# Shaping a minibinder's interface with a Lactobacillaceae toxin

The target was a toxin from Lactobacillaceae, or possibly one domain of it: MICMYAYEKLASEYPNININYHHKMPHHLAGLYLGDGDILLNPSVSNTKMYETLQEEIAHYDTTVGDIVTKDTIDSRKQEHRARSLAMTRAVSLDKLIYCHNHGLWELDEIADYCNVDVEYLTDAINNYRVKRGLTFAYKGYRFDLRKNVKIEKI

The starting minibinder was: MSEEERLRRRARRLTKKAQGYKKNFFRKLSEDDLIEIIDFLKEVLEQTDSEKLRIDLEVAIDFVEEALAEKKARRRRRRR

The predicted pose of the binder on its target:
Amino acid sequence: MICMYAYEKLASEYPNININYHHKMPHHLAGLYLGDGDILLNPSVSNTKMYETLQEEIAHYDTTVGDIVTKDTIDSRKQEHRARSLAMTRAVSLDKLIYCHNHGLWELDEIADYCNVDVEYLTDAINNYRVKRGLTFAYKGYRFDLRKNVKIEKI
Amino acid sequence: MSEEERLRRRARRLTKKAQGYKKNFFRKLSEDDLIEIIDFLKEVLEQTDSEKLRIDLEVAIDFVEEALAEKKARRRRRRR
Repeated sequence: MICMYAYEKLASEYPNININYHHKMPHHLAGLYLGDGDILLNPSVSNTKMYETLQEEIAHYDTTVGDIVTKDTIDSRKQEHRARSLAMTRAVSLDKLIYCHNHGLWELDEIADYCNVDVEYLTDAINNYRVKRGLTFAYKGYRFDLRKNVKIEKI
Repeated sequence: MSEEERLRRRARRLTKKAQGYKKNFFRKLSEDDLIEIIDFLKEVLEQTDSEKLRIDLEVAIDFVEEALAEKKARRRRRRR
């Protein structure tokens, strides 16, 4: 049986992305998307940080490649937000939240562990859903209530 | 147009856009931090056998050097 870290499994899903691991990256850089499918990644950080970072750099790849065809210029603050939001919804998907609800993973630390992210990242992802979808909404037959934490009820 | 020329044009376009999206991140860093990043990227450039990666790194280094120069210029204008 092969034990794959979540970031390794994620990397295998993107064969067109060339990931270059460098232990000596400056402490301000957990990763860096260079462009044209090249990513630098710091394997000296925790496995959850590796997963979060890789999701963010892949989001930059996806949004940068898509924008080349349609736009020559874009507000960098808008693009950073787009990439961050995309990364968070991929890392903490609504499907994963439903799974956690259905399998007794109800505390934030349990949910974060299942999603392969830190609790701070999970909190940011929940806030992102509050902004994008509102404080209450329906998805796949479940009602989400995000007013305090994540509360899910089957409709 | 040569294959290398085509690769550099593609890399320049994509990498400039990618680094432009990180403009706010670079603007928050000190001059010393930017220098550290440039030195690191140059080390990676020296170590890689990949021509595609070399081109991407060269373009990225130029962008970060421009960010450092802009930060130095802004510092001079704001002084007294």

All structures here were predicted, and every statement about binding rests on those computed interfaces rather than on measurement.

## Helix 1 and the charged contacts

The first variant combined the binder mutations K22R, K23Y and D33E. In helix 1, K22 lay against target L32 and formed a salt bridge with target E57, while K23 had no stable partner. D33, in helix 2, rested on target H28. Predicted binding was essentially unchanged, and the starting design remained the parent sequence. R22 added a hydrogen bond to target H60 and Y23 grazed target S76, but the two charge-preserving swaps largely reproduced existing contacts.

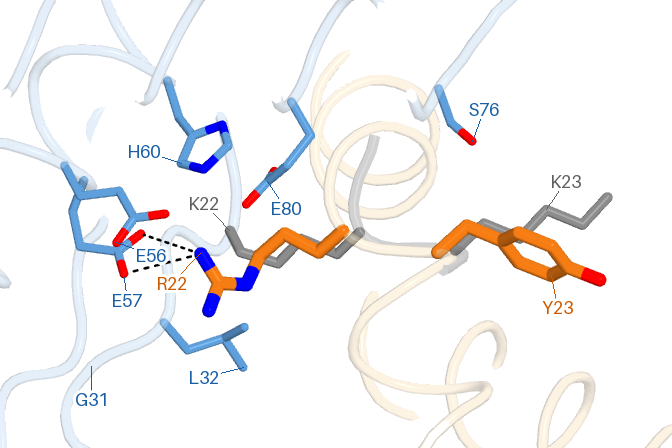
K22R and K23Y near target L32, E57, H60 and S76, with old side chains in gray, new ones in orange and target residues in blue. Here and below, any dashes link polar atoms that lie close in one sampled model; some don't hold up in repeat predictions, and the text doesn't count them.

K22R was next paired with D56A, in helix 3, where D56 sat close to the similarly charged target D36 and D38. Computed binding went up, and both mutations were kept. R22 retained the lysine's partners, A56 settled against target L34, and binder K17 gained a salt bridge to target D67. Relief of charge repulsion is a plausible reason, although D56A was never tested alone.

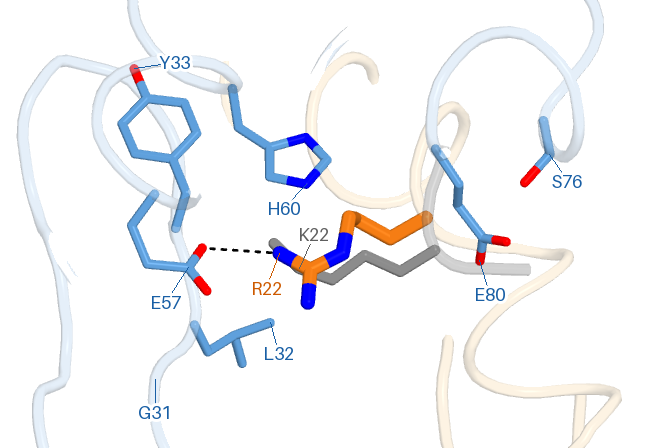
K22R among target L32, E57 and H60.

K17L and K23H altered helix 1, where K17 touched target T64 and paired with target D67, and K23 made a backbone hydrogen bond with target S76. Predicted affinity was lower, so neither was retained. L17 lay against target T64 and I68, and H23 only brushed S76. The new nonpolar contact probably did not repay the lost polar bonds.

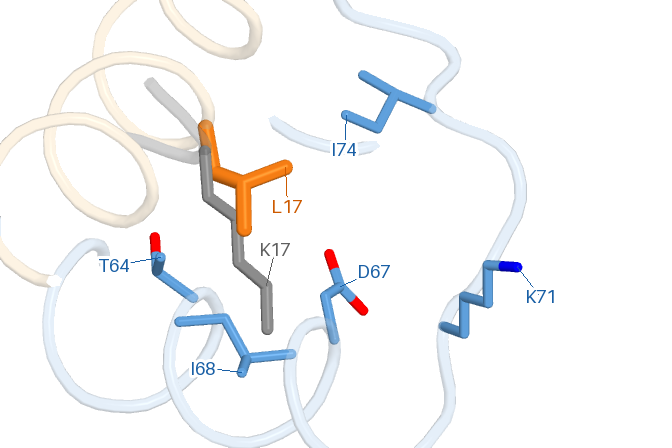
K17L beside target T64, D67 and I68.

F26A and L41V shortened hydrophobic side chains in helices 1 and 2. Both originals lightly touched target L32, and L41 also reached target L40. Predicted binding was sharply reduced, and the variant was discarded. The binder could no longer be placed on the target with confidence. Such faint contacts hardly explain this, but the larger side chains may have supported the binder's own core.

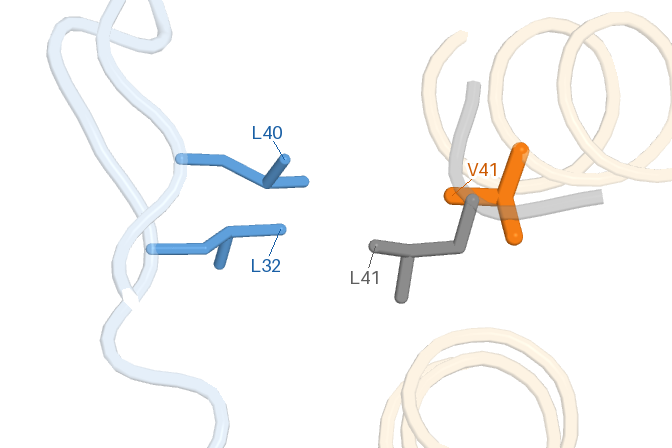
L41V near target L32 and L40.

## Around target H28 and D36

Y21A came together with D33E. In helix 1, Y21 contacted target Q79 and made a backbone hydrogen bond with target S76, while D33 leaned on target H28. The predicted effect was positive, and both entered the parent sequence. A21 preserved the tyrosine's contacts, suggesting that the ring was dispensable, and E33 added a backbone hydrogen bond with H28. D33E had also appeared in the neutral first variant, so the source of the gain is uncertain.

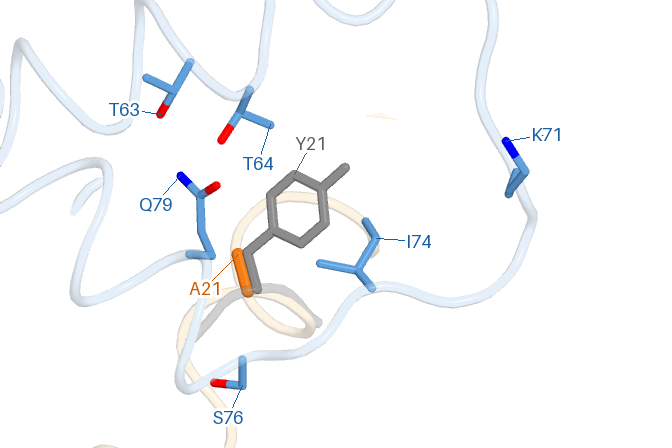
Y21A with target I74, S76 and Q79.

In helix 2, I37N and L41I replaced an isoleucine seated on target H28 and L29 and a leucine that skimmed target L32 and L40. Computed binding went down, leaving the parent sequence in place. N37 hydrogen-bonded to H28 but lost target L29, I41 made no lasting contact, and binder R10 lost its salt bridge to target D36. Poorer hydrophobic packing at either position may have shifted the binder.

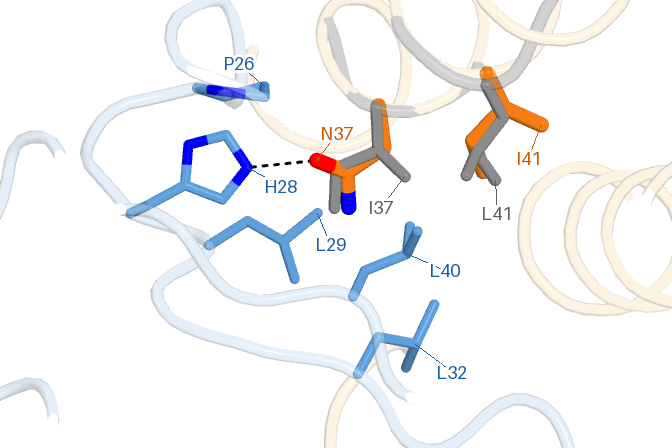
I37N and L41I facing target H28, L29, L32 and L40.

K52S and A60V both lay in helix 3. K52 formed salt bridges with target D36 and D38 and hydrogen-bonded to the D36 backbone, while A60 just reached target L34. The pair was predicted to diminish binding and was dropped. S52 had only a glancing contact with D38, as did V60 with target L32 and L34. A short, neutral serine probably could not replace lysine at this acidic patch, though the valine may also have contributed.

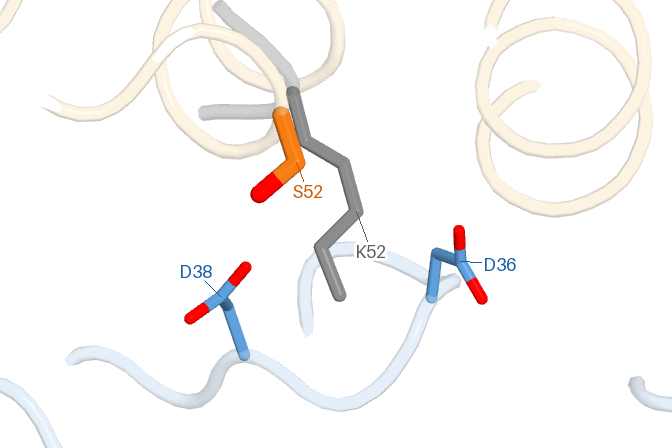
K52S next to target D36 and D38.

## Helix 1 between the target's L32–L34 strand and V69–D72 loop

G20N, K23Y and N24A clustered in helix 1. G20 scarcely met target S76, and K23 and N24 made backbone hydrogen bonds with it. N24 also contacted target R77 and hydrogen-bonded to target E80. Predicted affinity was higher, and all three were carried forward. N20 bonded to the backbone of target V69 and lay along T70 and K71, Y23 covered target K71, D72 and T73, and A24 kept its backbone bond. Binder F63, E66 and E70 also engaged K71, the glutamates through salt bridges. Together, the mutations appear to have extended the interface onto this loop.

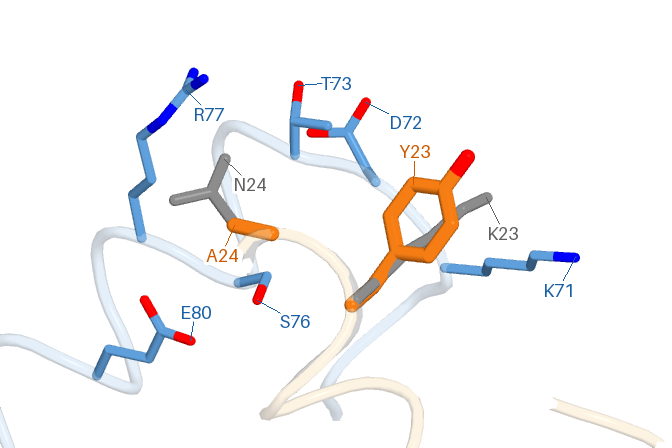
N24A and K23Y alongside target K71, D72, T73, S76, R77 and E80.

A18H and V44Y enlarged a helix 1 residue resting on target Y33 and a helix 2 residue resting on target H22. Computed binding fell steeply, and both were rejected. H18 hydrogen-bonded to target T64 and Y44 to target N20, but binder R22 lost its hold on target G31 and L32. Added bulk may have displaced the binder from the strand, at a cost the new hydrogen bonds could not offset.

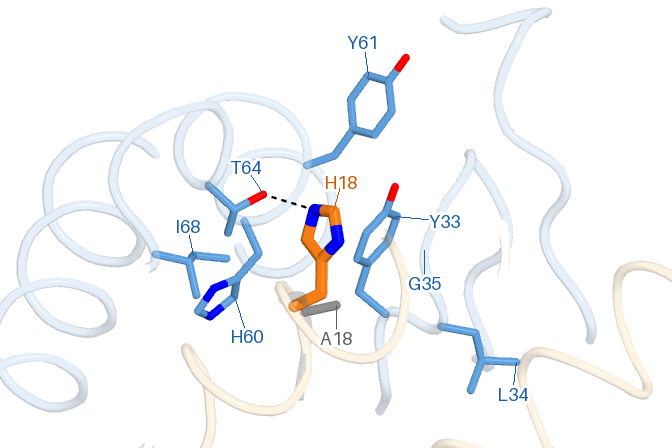
A18H amid target Y33, L34, H60 and T64.

Q19W and N20F put aromatic rings in place of amides that hydrogen-bonded to the target backbone, at Y33 and V69 respectively. The predicted effect was strongly negative, so the parent sequence stood. W19 found no consistent partner, and F20 still lay along target V69 to K71 but without the hydrogen bond. Binder R22 again lost target G31 and L32. Since other variants gave up either amide without harm, ring size seems a likelier cause than the missing bonds.

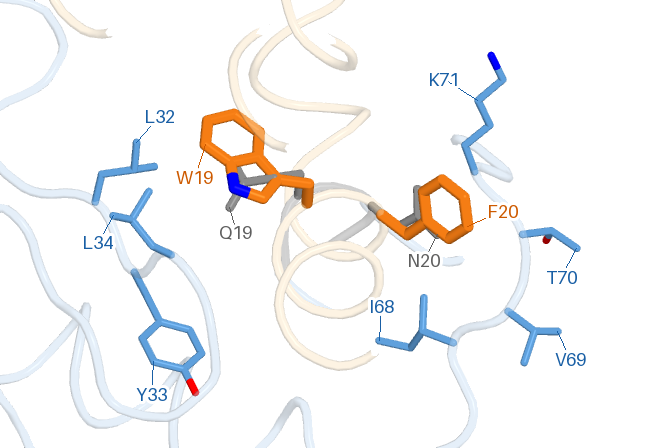
N20F and Q19W near target Y33, L34, V69, T70 and K71.

Q19M and R27M replaced the same glutamine, bonded to target Y33, and a helix 1 arginine lying against target T73. Predicted binding was improved, making this variant the parent sequence. M19 nestled against target L32 and L34, M27 hardly touched T73, and binder K17 gained a hydrogen bond to the backbone of target G66. Flexible methionine may suit the strand's leucines, although its effect cannot be separated from that of R27M. Binder R22 left target G31 and L32 here too, so that loss alone is unlikely to explain the preceding setbacks.

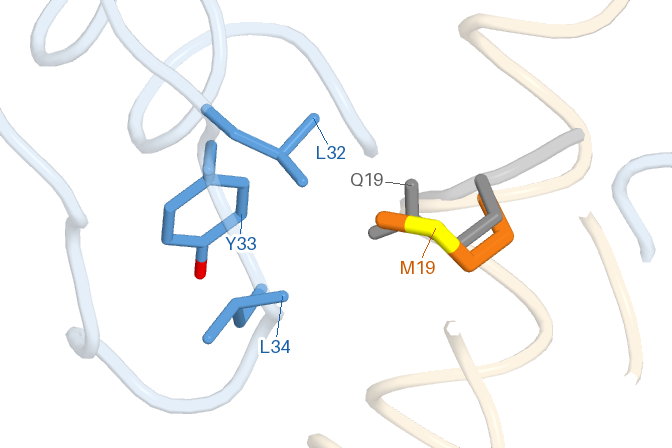
Q19M beside target L32, Y33 and L34.

T15A, N20S and I37T each trimmed a side chain. In helix 1, T15 touched target L34 and bonded to its backbone, as N20 did with target V69. I37 sat on target H28 and L29. Predicted affinity stayed about level, and none was adopted. A15 kept only a faint contact with L34, while S20 hydrogen-bonded to target T70 and T37 to H28. The new polar bonds may have balanced what was lost.

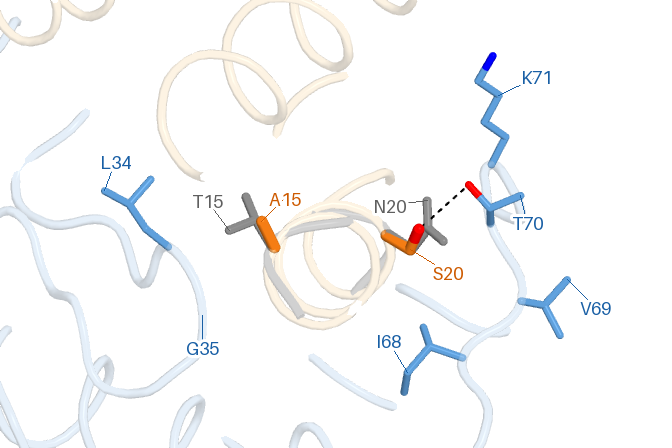
N20S and T15A with target L34, I68, V69 and T70.

## The target's H22–L29 loop and the adjoining strand

A18M was combined with E36D. Binder A18 lay against target Y33 and L34, and binder E36, in helix 2, against target P26 and H28. Predicted binding was reduced, and the pair was set aside. M18 reached further, to target G35, H60 and T64, but binder M19 came away from target L32 and L34, and the shorter aspartate lost H28. As with histidine, a large residue at position 18 may have crowded its neighbors off the strand, though neither was tried alone.

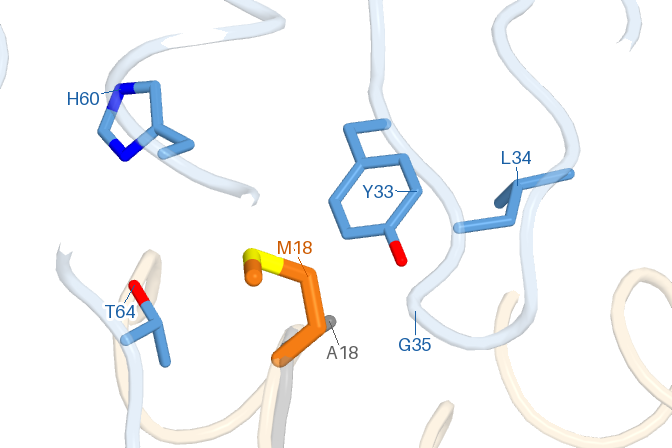
A18M surrounded by target Y33, L34, G35, H60 and T64.

M19V, F25L and F40Y changed hydrophobic residues in helices 1 and 2. M19 contacted target L32 and L34, F25 met target L29 and made a backbone hydrogen bond with target E80, and F40 spanned target H22, K24, M25 and P26. Computed binding went down, and the parent sequence was retained. Y40 kept the phenylalanine's partners, whereas V19 lost steady contact and L25 merely brushed target S76 and E80. The shorter side chains probably could not reach the target's leucines.

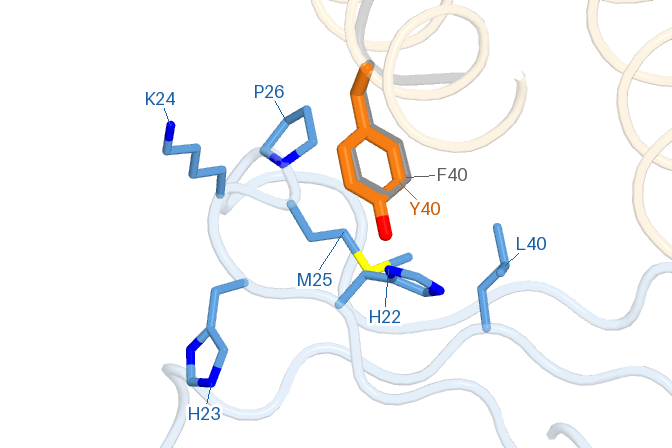
F40Y against target H22, K24, M25 and P26.

L14E, N20K and I37T came next. In helix 1, L14 rested on target D36 and N20 bonded to the backbone of target V69, while I37 touched target H28 and L29. The predicted effect was about neutral, and the mutations were not kept. E14 lay against target G35 and D36, K20 hydrogen-bonded to the backbone of target I68, and T37 again bonded to H28. Alternative hydrogen bonds may have compensated, but the contacts do not explain why an acid was tolerated beside D36.

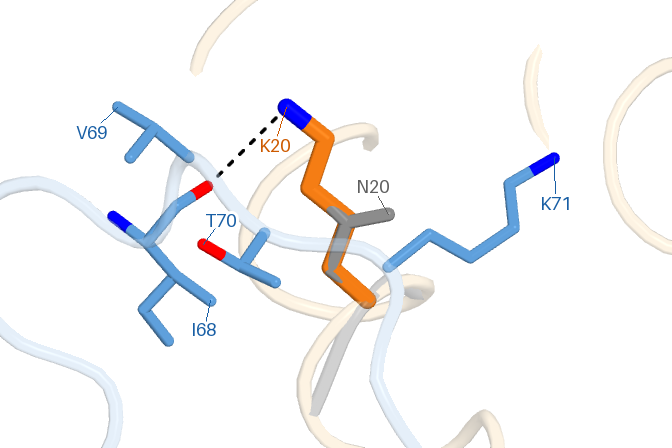
N20K along target I68, V69, T70 and K71.

L7M and T15A both sat in helix 1, where L7 had no regular target partner and T15 bonded to the backbone of target L34. Computed binding held roughly steady, and so the parent sequence stayed. M7 remained unengaged and A15 grazed L34. Binder L57 gained contact with that leucine, perhaps making up for the threonine.

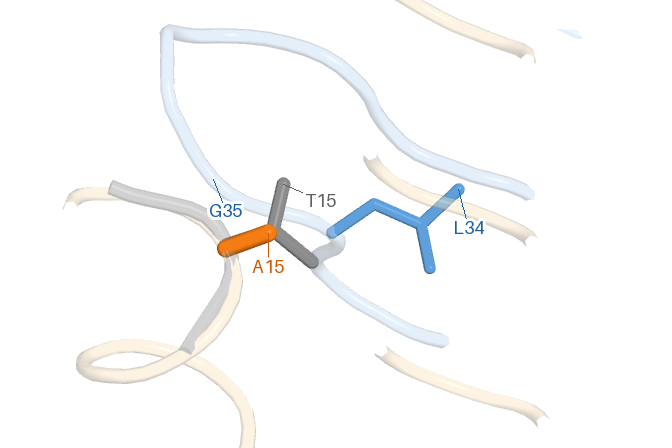
T15A next to target L34 and G35.

## The interface as a whole

The best design carried Q19M, G20N, Y21A, K22R, K23Y, N24A, R27M, D33E and D56A. Its predicted affinity was far higher than that of the starting design, and its interface was modelled with confidence.

Its sequence was: MSEEERLRRRARRLTKKAMNARYAFFMKLSEDELIEIIDFLKEVLEQTDSEKLRIALEVAIDFVEEALAEKKARRRRRRR

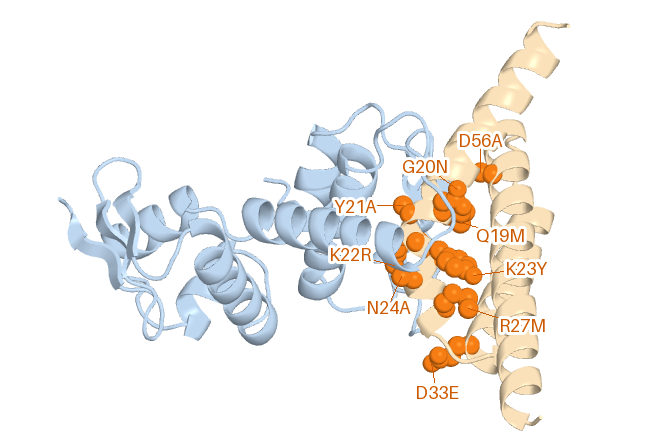
The final complex, with the target in pale blue, the binder in pale orange and side chains that differ from the start as orange spheres.

The predictions favor a binder whose helix 1 fits closely against the target's L32–L34 strand, with a small residue at 18 and a flexible hydrophobic one at 19. Lysine at 17, a hydrogen-bonding side chain at 20 and tyrosine at 23 engage the target from T64 to T73, supported by binder F63 and E66 at target K71. Alanine suffices at 21 and 24. Aromatic rings at 25 and 40 cover the target's H22–L29 loop, with isoleucine or threonine at 37. Near target D36 and D38, the preference is for positive charge at 10 and 52 and a neutral residue at 56.

Because mutations were tested in groups, the cautions are inferences. The predictions argue against bulk at binder positions 18 and 44, aromatic rings at 19 and 20, shorter side chains at 19 and 25, removal of K17 or K52, and shrinking F26 and L41 together.